Mutating a minibinder against bacterial glutaredoxin

Target, a bacterial glutaredoxin: MAQITVYALSTCPYCKKAKTLLKELGADFEAIDVDLLPKEEQNKILEIVKKLADSCNPKVNPGFPTIVKGKTIIVGFNETKIKGLV

Starting binder: SNNESPSEAAERAEITRLIYAMNPELDEATKGMSEEERAEAFSRLNTEALEVQNKGGVPGAEAVMKAIVAEYRAR

Predicted complex (target, then binder):
Amino acid sequence: MAQITVYALSTCPYCKKAKTLLKELGADFEAIDVDLLPKEEQNKILEIVKKLADSCNPKVNPGFPTIVKGKTIIVGFNETKIKGLV
Amino acid sequence: SNNESPSEAAERAEITRLIYAMNPELDEATKGMSEEERAEAFSRLNTEALEVQNKGGVPGAEAVMKAIVAEYRAR
């Protein structure tokens, strides 16, 4: 039911690794390469990513990838947590 | 991305080139660290470059990227 959303940067190796892992697991996900969007949209998504990191843990720095499924938020690449979404 | 002016497209292309040049240097600088620590380093490089680009353009982003790589090399 809940779709997986991957907030990504096209130039980041660990964003590519997260997408590859999700594909290998057969997950249905949408990836948004934030760096390829117009600046206004980039800034809006950067604010979303910051809020998601804060809601997860205020001491966690916002970063990419940020992966969301329903209420679950994964900040950064973590193979075990990503596998747990599927 | 289709709404991007030609000068904005050129700036993005140059930042992309710089990141791809810095990625192997950061990979070497973080060799031996855990996968989680390395992932955080790359997230930091790419995120900071993008944020500085939005404020200060290519020279600001390049300076930040070089400083980050130097920090990891010093560890």
């Amino acid at each position: 039911m809940a779709q997986i959303t991957v907030y990504a940067l096209s130039t980041c190796p660990y964003c590519k690794k997260a997408k590859t892992l999700l594909k290998e697991l057969g997950a249905d996900f949408e990836a948004i390469d934030v760096d390829l969007l117009p600046k206004e949209e980039q800034n809006k998504i950067l604010e979303i990513v910051k809020k998601l990191a804060d809601s997860c843990n205020p001491k966690v720095n916002p970063g990419f990838p940020t992966i969301v499924k329903g209420k679950t938020i994964i900040v950064g690449f973590n193979e075990t947590k990503i596998k747990g979404l599927v | 991305s289709n709404n991007e002016s030609p000068s904005e497209a050129a700036e993005r292309a140059e930042i992309t080139r710089l990141i791809y040049a810095m990625n192997p240097e950061l990979d070497e600088a973080t060799k031996g660290m855990s996968e989680e620590e390395r992932a955080e380093a790359f997230s930091r490089l790419n995120t900071e470059a993008l944020e500085v680009q939005n404020k200060g353009g290519v020279p600001g982003a390049e300076a930040v990227m070089k400083a980050i790589v130097a920090e990891y090399r010093a560890r």

Nothing here is measured in the lab; all structures and effects on binding are computed predictions.

1. Problem: Does S7E+R44K+L50F make the binder–target association less stable? Solution: No, predicted stability is about the same, and the starting binder remains the baseline. In the binder's second helix, L50 rests against target L46, whereas the larger F50 meets target D35. Binder positions 7 and 44 have no lasting contact with the target before or after.

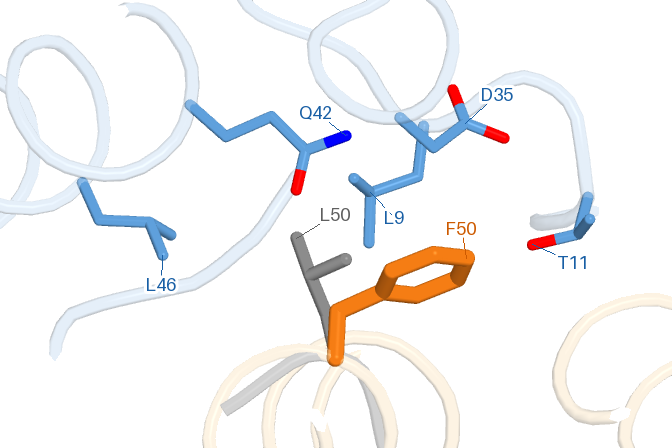
L50F beside target L9, T11, D35, Q42 and L46, with the old side chain gray, the new one orange and target residues blue. Each close-up shows one of several predicted models, with close polar atoms joined by dashes; only those that persist from model to model count as bonds in the text.

2. Problem: Is E51L+N54Q+V64L a gain, a loss or a wash? Solution: A predicted gain, and this variant becomes the baseline. Binder N54 hydrogen-bonds to target N43; the longer Q54 keeps that bond, reaches target Q42 and adds a backbone hydrogen bond with target K39. Binder position 51 trades a salt bridge with target K50 for a light touch on target L46, while position 64, in the binder's third helix, stays off the interface. Glutamine's reach may help, but its effect is not isolated.

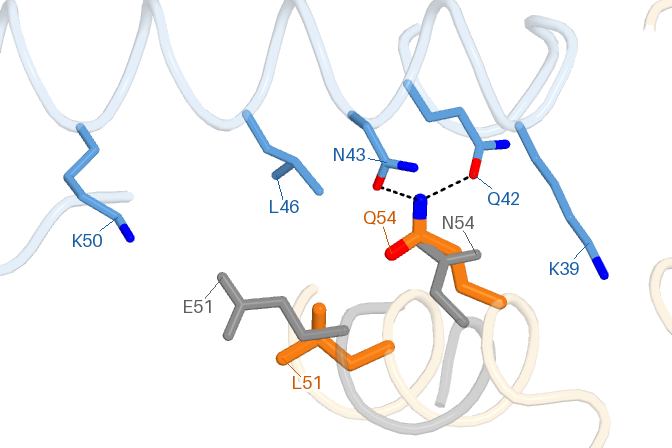
N54Q and E51L with target K39, Q42, N43, L46 and K50.

3. Problem: Is N23R+S43E+N46R affinity-enhancing, affinity-reducing or affinity-neutral? Solution: Strongly affinity-reducing, by prediction. In the baseline, binder N23 and S43 hydrogen-bond to the target backbone at T11 and F64 respectively, and binder N46 bonds to target T11 while packing against it and C12. None of the replacements holds a contact, and the binder sits differently. Long, charged side chains probably cannot fit where short polar ones approach so closely.

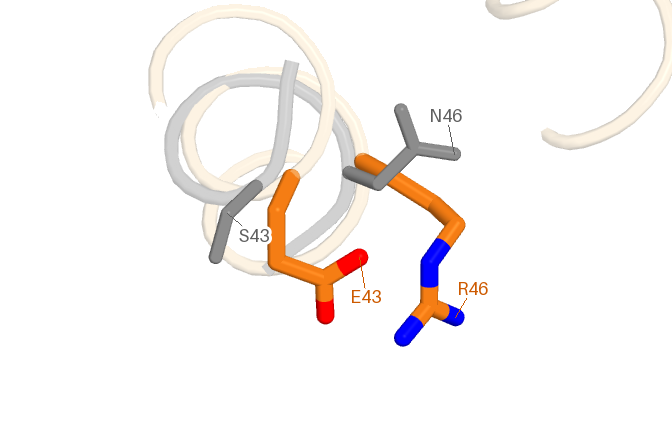
N46R and S43E, with the old binder laid onto the new pose and no target residue near enough to draw.

4. Problem: Is T16L+T47W+Q54L a good idea or a bad idea for binding? Solution: A bad idea; predicted binding drops sharply. Beforehand, binder T16 grazes target T11, binder T47 grazes target L9 and F64, and binder Q54 hydrogen-bonds to target K39, Q42 and N43. The variant cannot be placed reliably, so its contacts are unknown. Leucine lacks glutamine's hydrogen-bonding amide, and tryptophan may be too bulky for position 47.

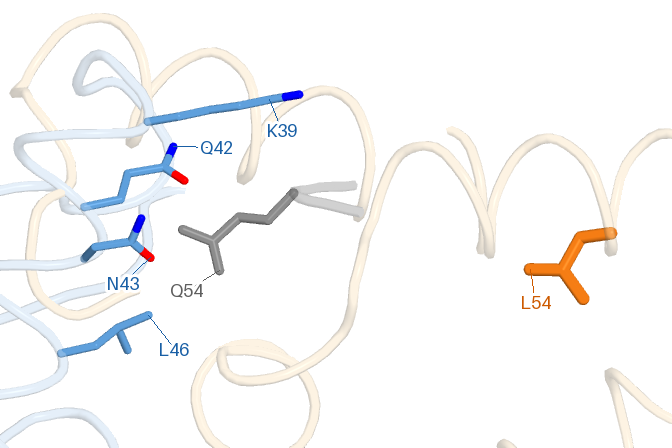
Q54L laid onto the earlier design's pose, with target K39, Q42, N43 and L46.

5. Problem: Would the E36M+F42Y+L51K variant bind better or worse than the baseline? Solution: Neither; it is predicted to bind about the same and is not kept. Binder Y42 covers target P13 and Y14 as phenylalanine does, suggesting that either ring serves. Binder position 36 still skims target F77 and N78. Binder K51 gives up the touch on target L46, and binder N23 loses its hold on target T11 and P13, with no evident net cost.

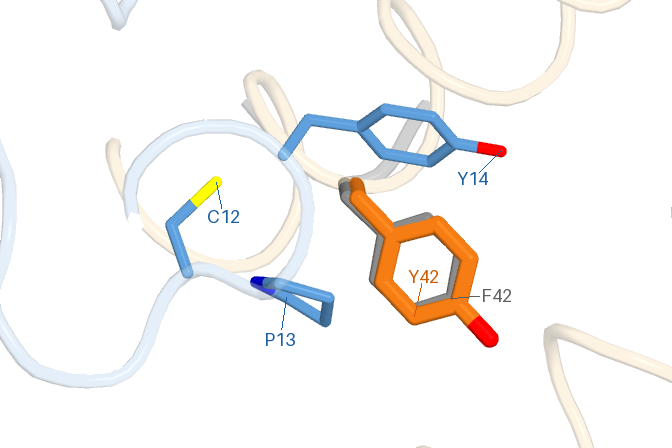
F42Y with target C12, P13 and Y14.

6. Problem: Does N46Y+L51D+Q54H make the association less stable? Solution: Yes, far less stable in the prediction, which finds no dependable arrangement for the complex. The mutations remove the binder N46 amide that bonds to target T11, the leucine beside target L46, and the glutamine that bonds to target Q42 and N43. A tyrosine ring may crowd target T11 and C12, though any of these changes could contribute.

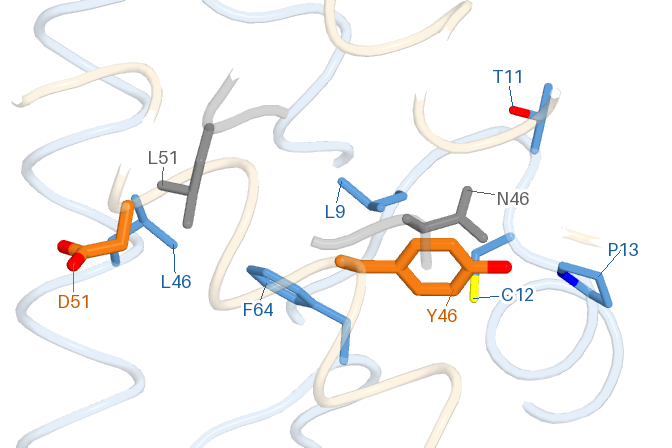
N46Y and L51D with target L9, T11, C12, P13, L46 and F64.

7. Problem: A quick check on E35L+F42M+Q54S: gain, loss or wash? Solution: A large predicted loss. Binder L35 still lies against target Y14 and F77 but cannot form glutamate's salt bridge with target K17. Binder M42 meets target P13 and Y14 without a ring, and the short S54 only brushes target K39, losing glutamine's hydrogen bonds. Binder N23 and R38 also stop packing against target P13 and Y14 respectively. The remaining nonpolar contacts seem unable to make up for these losses.

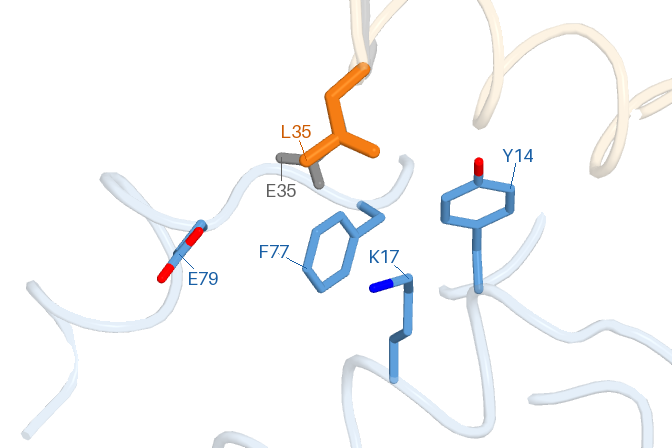
E35L with target Y14, K17, F77 and E79.

8. Problem: Does R38K+S43D+N46F count as affinity-enhancing, affinity-reducing or affinity-neutral? Solution: Affinity-reducing, by a wide computed margin. In the baseline, binder R38 leans on target Y14, while binder S43 and N46 hydrogen-bond to the target's F64 backbone and T11. The variant's placement is too uncertain to read new contacts. As in variant 3, adding charge at 43 and bulk at 46 plausibly spoils a close polar fit.

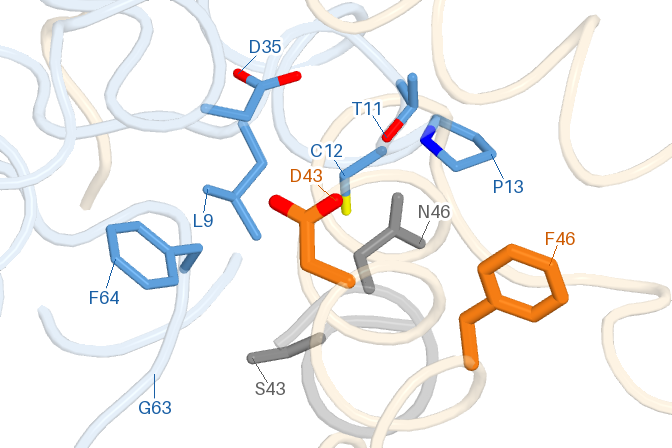
N46F and S43D laid onto the earlier design's pose, with target L9, T11, C12, P13, D35, G63 and F64.

9. Problem: A21K+P24A+L50F: good idea or bad idea for binding? Solution: A good idea; predicted affinity rises, and this variant is the new baseline. Binder L50 contacts target D35 and L46, whereas F50 also reaches target L9, V34, Q42 and F64, a largely nonpolar patch suited to a broad ring. Binder E35 gains a hydrogen bond to target Y14, although binder Q54 loses its bond with target K39. Positions 21 and 24 of the binder make no steady contact, but replacing proline may steady its first helix. L50F comes with no net gain in variant 1, so the accompanying residues appear to matter.

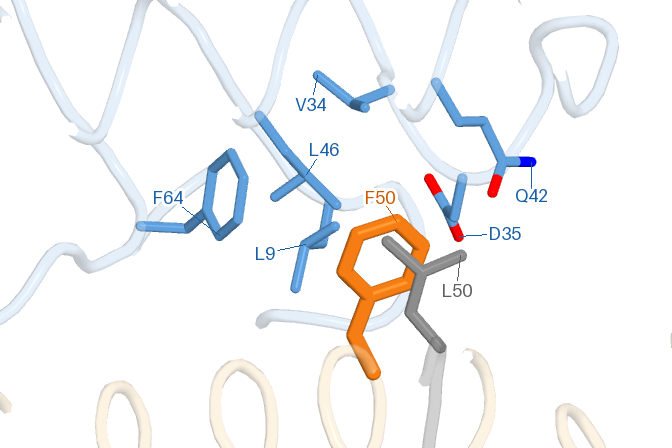
L50F with target L9, V34, D35, Q42, L46 and F64.

10. Problem: Would E11K+Y20R+V52I bind the target better or worse than the baseline? Solution: Neither; modelled binding is about the same, and the baseline stands. Binder Y20 rests on target T11, a contact that R20 does not keep. Binder positions 11 and 52 stay clear of the target in both designs. The Y20 contact therefore looks dispensable.

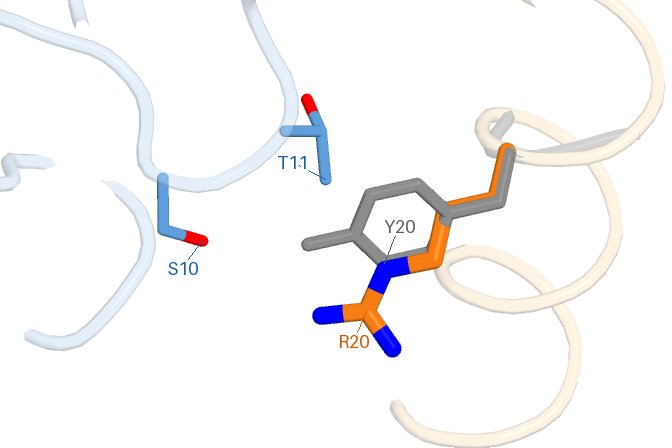
Y20R with target S10 and T11.

11. Problem: Does N2Y+T16V+F42L make the complex less stable? Solution: Yes, it is predicted to be much less stable. Binder F42 spans target P13 and Y14, but L42 reaches only Y14. In a binder loop, Y2 loses asparagine's contact with target P38, while binder V16 settles more closely on target T11. Hydrogen bonds from binder N23 and E35 to target T11 and Y14 also disappear. An aromatic ring at 42 may support this region, which would fit variants 5 and 7.

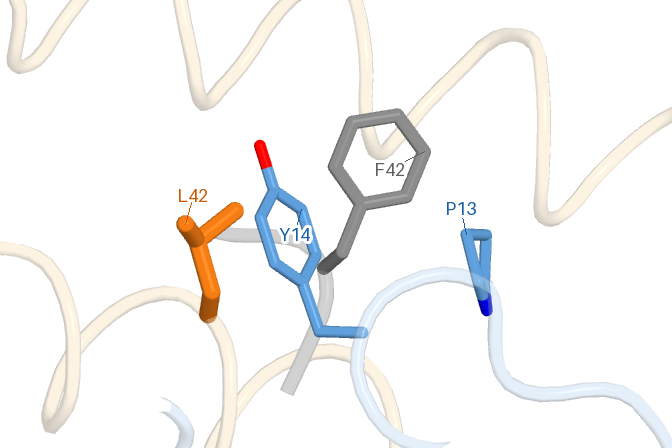
F42L with target P13 and Y14.

12. Problem: Is I19E+Y20H+T47F a gain, a loss or a wash? Solution: A heavy loss in predicted binding. Binder T47 lies against target G63 and F64 and hydrogen-bonds to the F64 backbone. Binder F47 additionally touches target L46, V49, K50 and P62, but that bond goes, as does the one from binder N46 to target T11. Binder E19 and H20 both stay on target T11, with E19 adding a hydrogen bond. Wider contact apparently does not replace a snug polar fit.

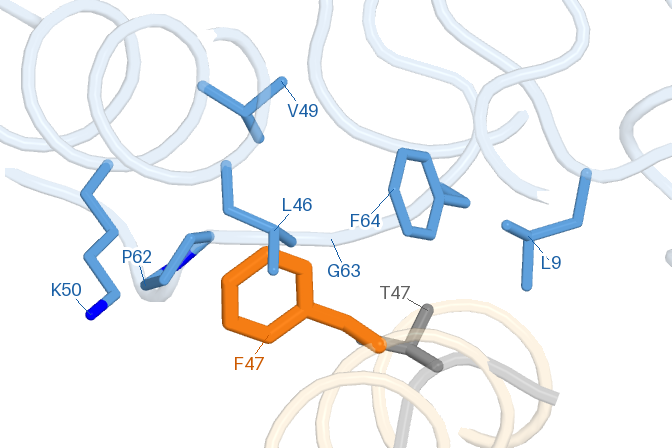
T47F with target L9, L46, V49, K50, P62, G63 and F64.

13. Problem: Which category fits S1F+R12H+R38V: affinity-enhancing, affinity-reducing or affinity-neutral? Solution: Markedly affinity-reducing, as computed. Binder V38 still contacts target Y14, but nearby binder E35 loses its hydrogen bond to that tyrosine and sits close to the like charge of target E79. Binder H12 bonds to the backbone of target D35, which arginine only grazes, and binder position 1 remains free. R38 may help to position E35 and offset its charge, though these modest changes do not fully explain so large a drop.

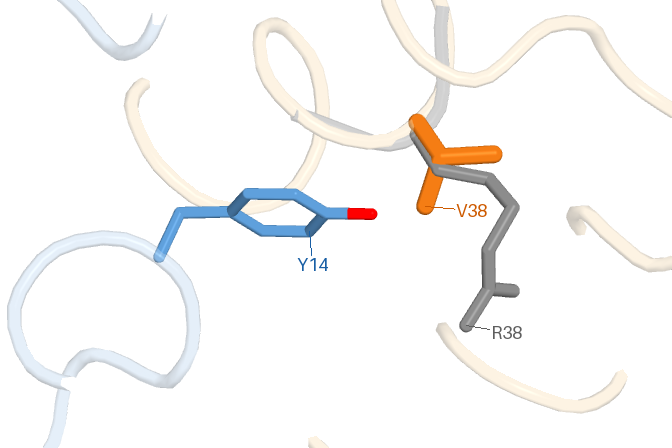
R38V with target Y14.

14. Problem: Is S7E+A24P+L64V a good or a bad idea for binding? Solution: A bad idea; binding is predicted to drop. None of these binder positions holds a target contact before or after, so direct contacts do not explain the result. The variant undoes the earlier P24A and V64L. Proline and valine generally favor helices less than alanine and leucine do, so an effect on the binder's fold is possible, and S7E may also contribute.

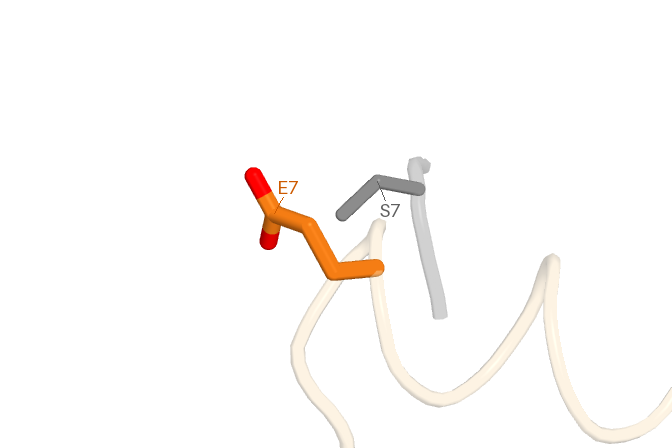
S7E, with no target residue near enough to draw.

15. Problem: Would E35D+T47L+F50N bind better or worse than the baseline? Solution: Worse, according to the prediction. Binder D35 preserves the hydrogen bond to target Y14 and the salt bridge with target K17, which points toward the other mutations. Binder L47 touches target F64 without bonding to its backbone. The small, polar N50 merely brushes target T11, D35 and Q42, giving up phenylalanine's broad nonpolar packing.

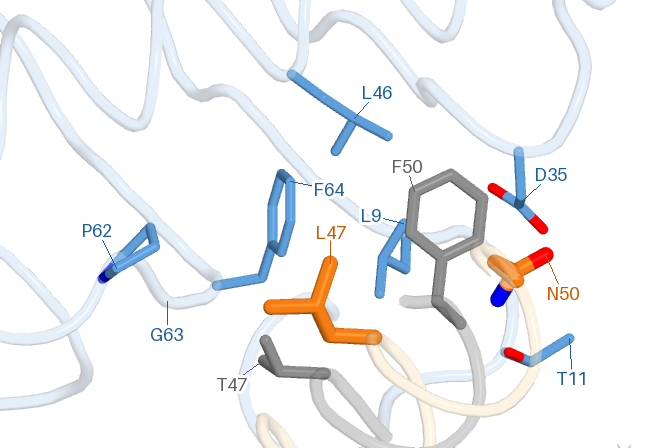
F50N and T47L with target L9, T11, D35, L46, P62, G63 and F64.

16. Problem: Does R12K+A39L+T47Y destabilize the association? Solution: Yes, predicted stability falls steeply. Binder Y47 extends to target L46, V49 and P62 but loses threonine's hydrogen bond to target F64. Binder L39 keeps alanine's partners, target Y14 and F77, and binder K12 remains marginal. The binder shifts, and its N23 and E35 lose their hydrogen bonds to target T11 and Y14. Extra bulk at 47 or 39 probably displaces the second helix.

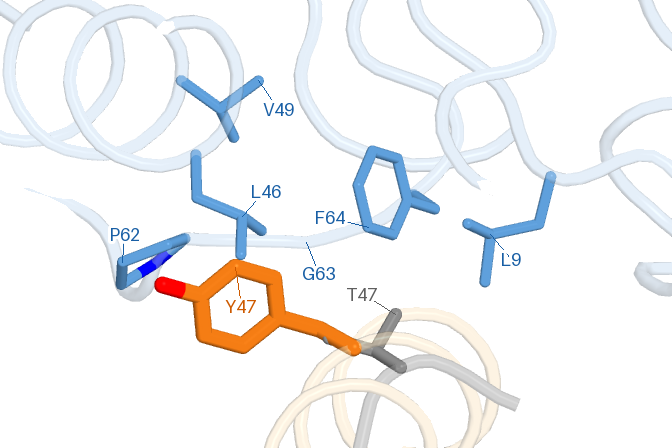
T47Y with target L9, L46, V49, P62, G63 and F64.

17. Problem: A quick check on F42G+N46F+F50I: gain, loss or wash? Solution: A predicted loss, with the binder docked another way. Binder G42 has no side chain to cover target P13 and Y14 and ends up near target K39 and Q42. Binder F46 abandons target T11 and C12 for D35, Q42 and L46, while binder I50 lies on target L9, T11 and C12. The new ring thus takes over part of the patch that F50 occupies in the baseline, apparently without repaying the lost contacts.

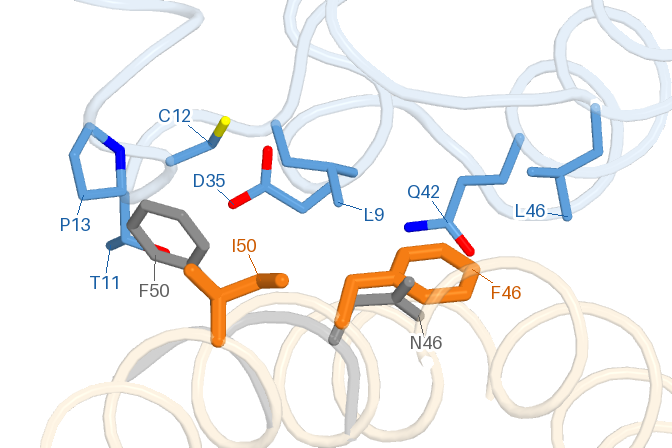
F50I and N46F, with the old binder laid onto the new pose, beside target L9, T11, C12, P13, D35, Q42 and L46.

18. Problem: Is N23S+E35I+T47F affinity-enhancing, affinity-reducing or affinity-neutral? Solution: It is predicted to be severely affinity-reducing. Binder S23 loses the hydrogen bond to the target T11 backbone, and binder I35 loses the polar links to target Y14 and K17. Binder F47 again exchanges the bond to target F64 for wider packing, and the binder slides out of position. Each mutation removes a polar anchor, so the cost may well be shared.

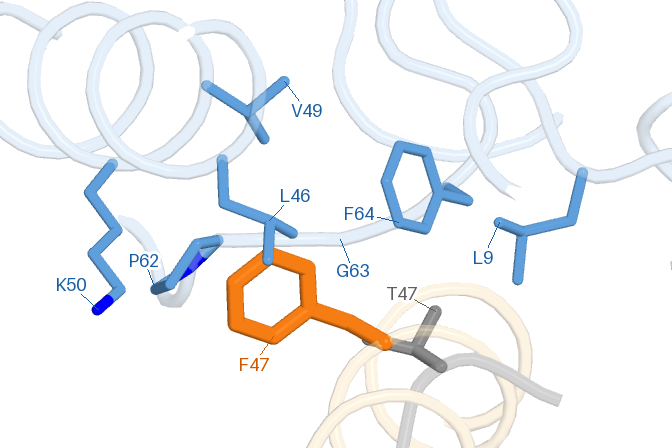
T47F with target L9, L46, V49, K50, P62, G63 and F64.

The best design is variant 9, which carries A21K+P24A+L50F+E51L+N54Q+V64L. It is predicted to bind far better than the starting binder, and its interface is modelled with confidence.

Final binder: SNNESPSEAAERAEITRLIYKMNAELDEATKGMSEEERAEAFSRLNTEAFLVQQKGGVPGAEALMKAIVAEYRAR

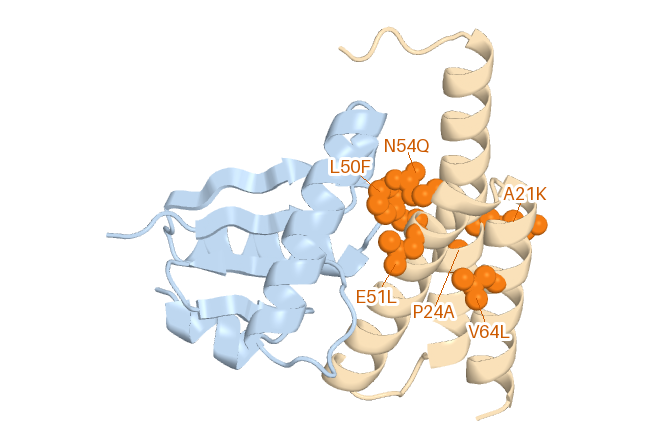
The whole final complex, with the target pale blue, the binder pale orange and side chains that differ from the start as orange spheres.

The predictions favor a binder whose second helix carries most of the interface, with short polar side chains at its center. Binder S43 and T47 hydrogen-bond to the target F64 backbone, and binder N46 to target T11. Aromatic rings flank this center: phenylalanine or tyrosine at 42 covers target P13 and Y14, and phenylalanine at 50 covers the patch around target L9, V34, L46 and F64.

Toward one end of that helix, the favored design has an acidic residue at 35 for target Y14 and K17, with R38 and a small A39 alongside. At the other end, binder L51 meets target L46 and binder Q54 reaches target Q42. The first helix adds I19, Y20 and N23 around target T11, although the Y20 and N23 contacts can each be lost without a net predicted penalty. Away from the interface, helix-friendly residues at binder positions 24 and 64 may help.

The predictions disfavor variants with acids at binder position 43, bulky residues at 46 or 47, no ring at 42, a small polar residue at 50, or nonpolar replacements at 35 and 38. Because the mutations come in groups, each of these preferences is an inference. The recurring pattern is that a larger side chain appears useful where it fills a nonpolar patch and leaves the central hydrogen bonds intact.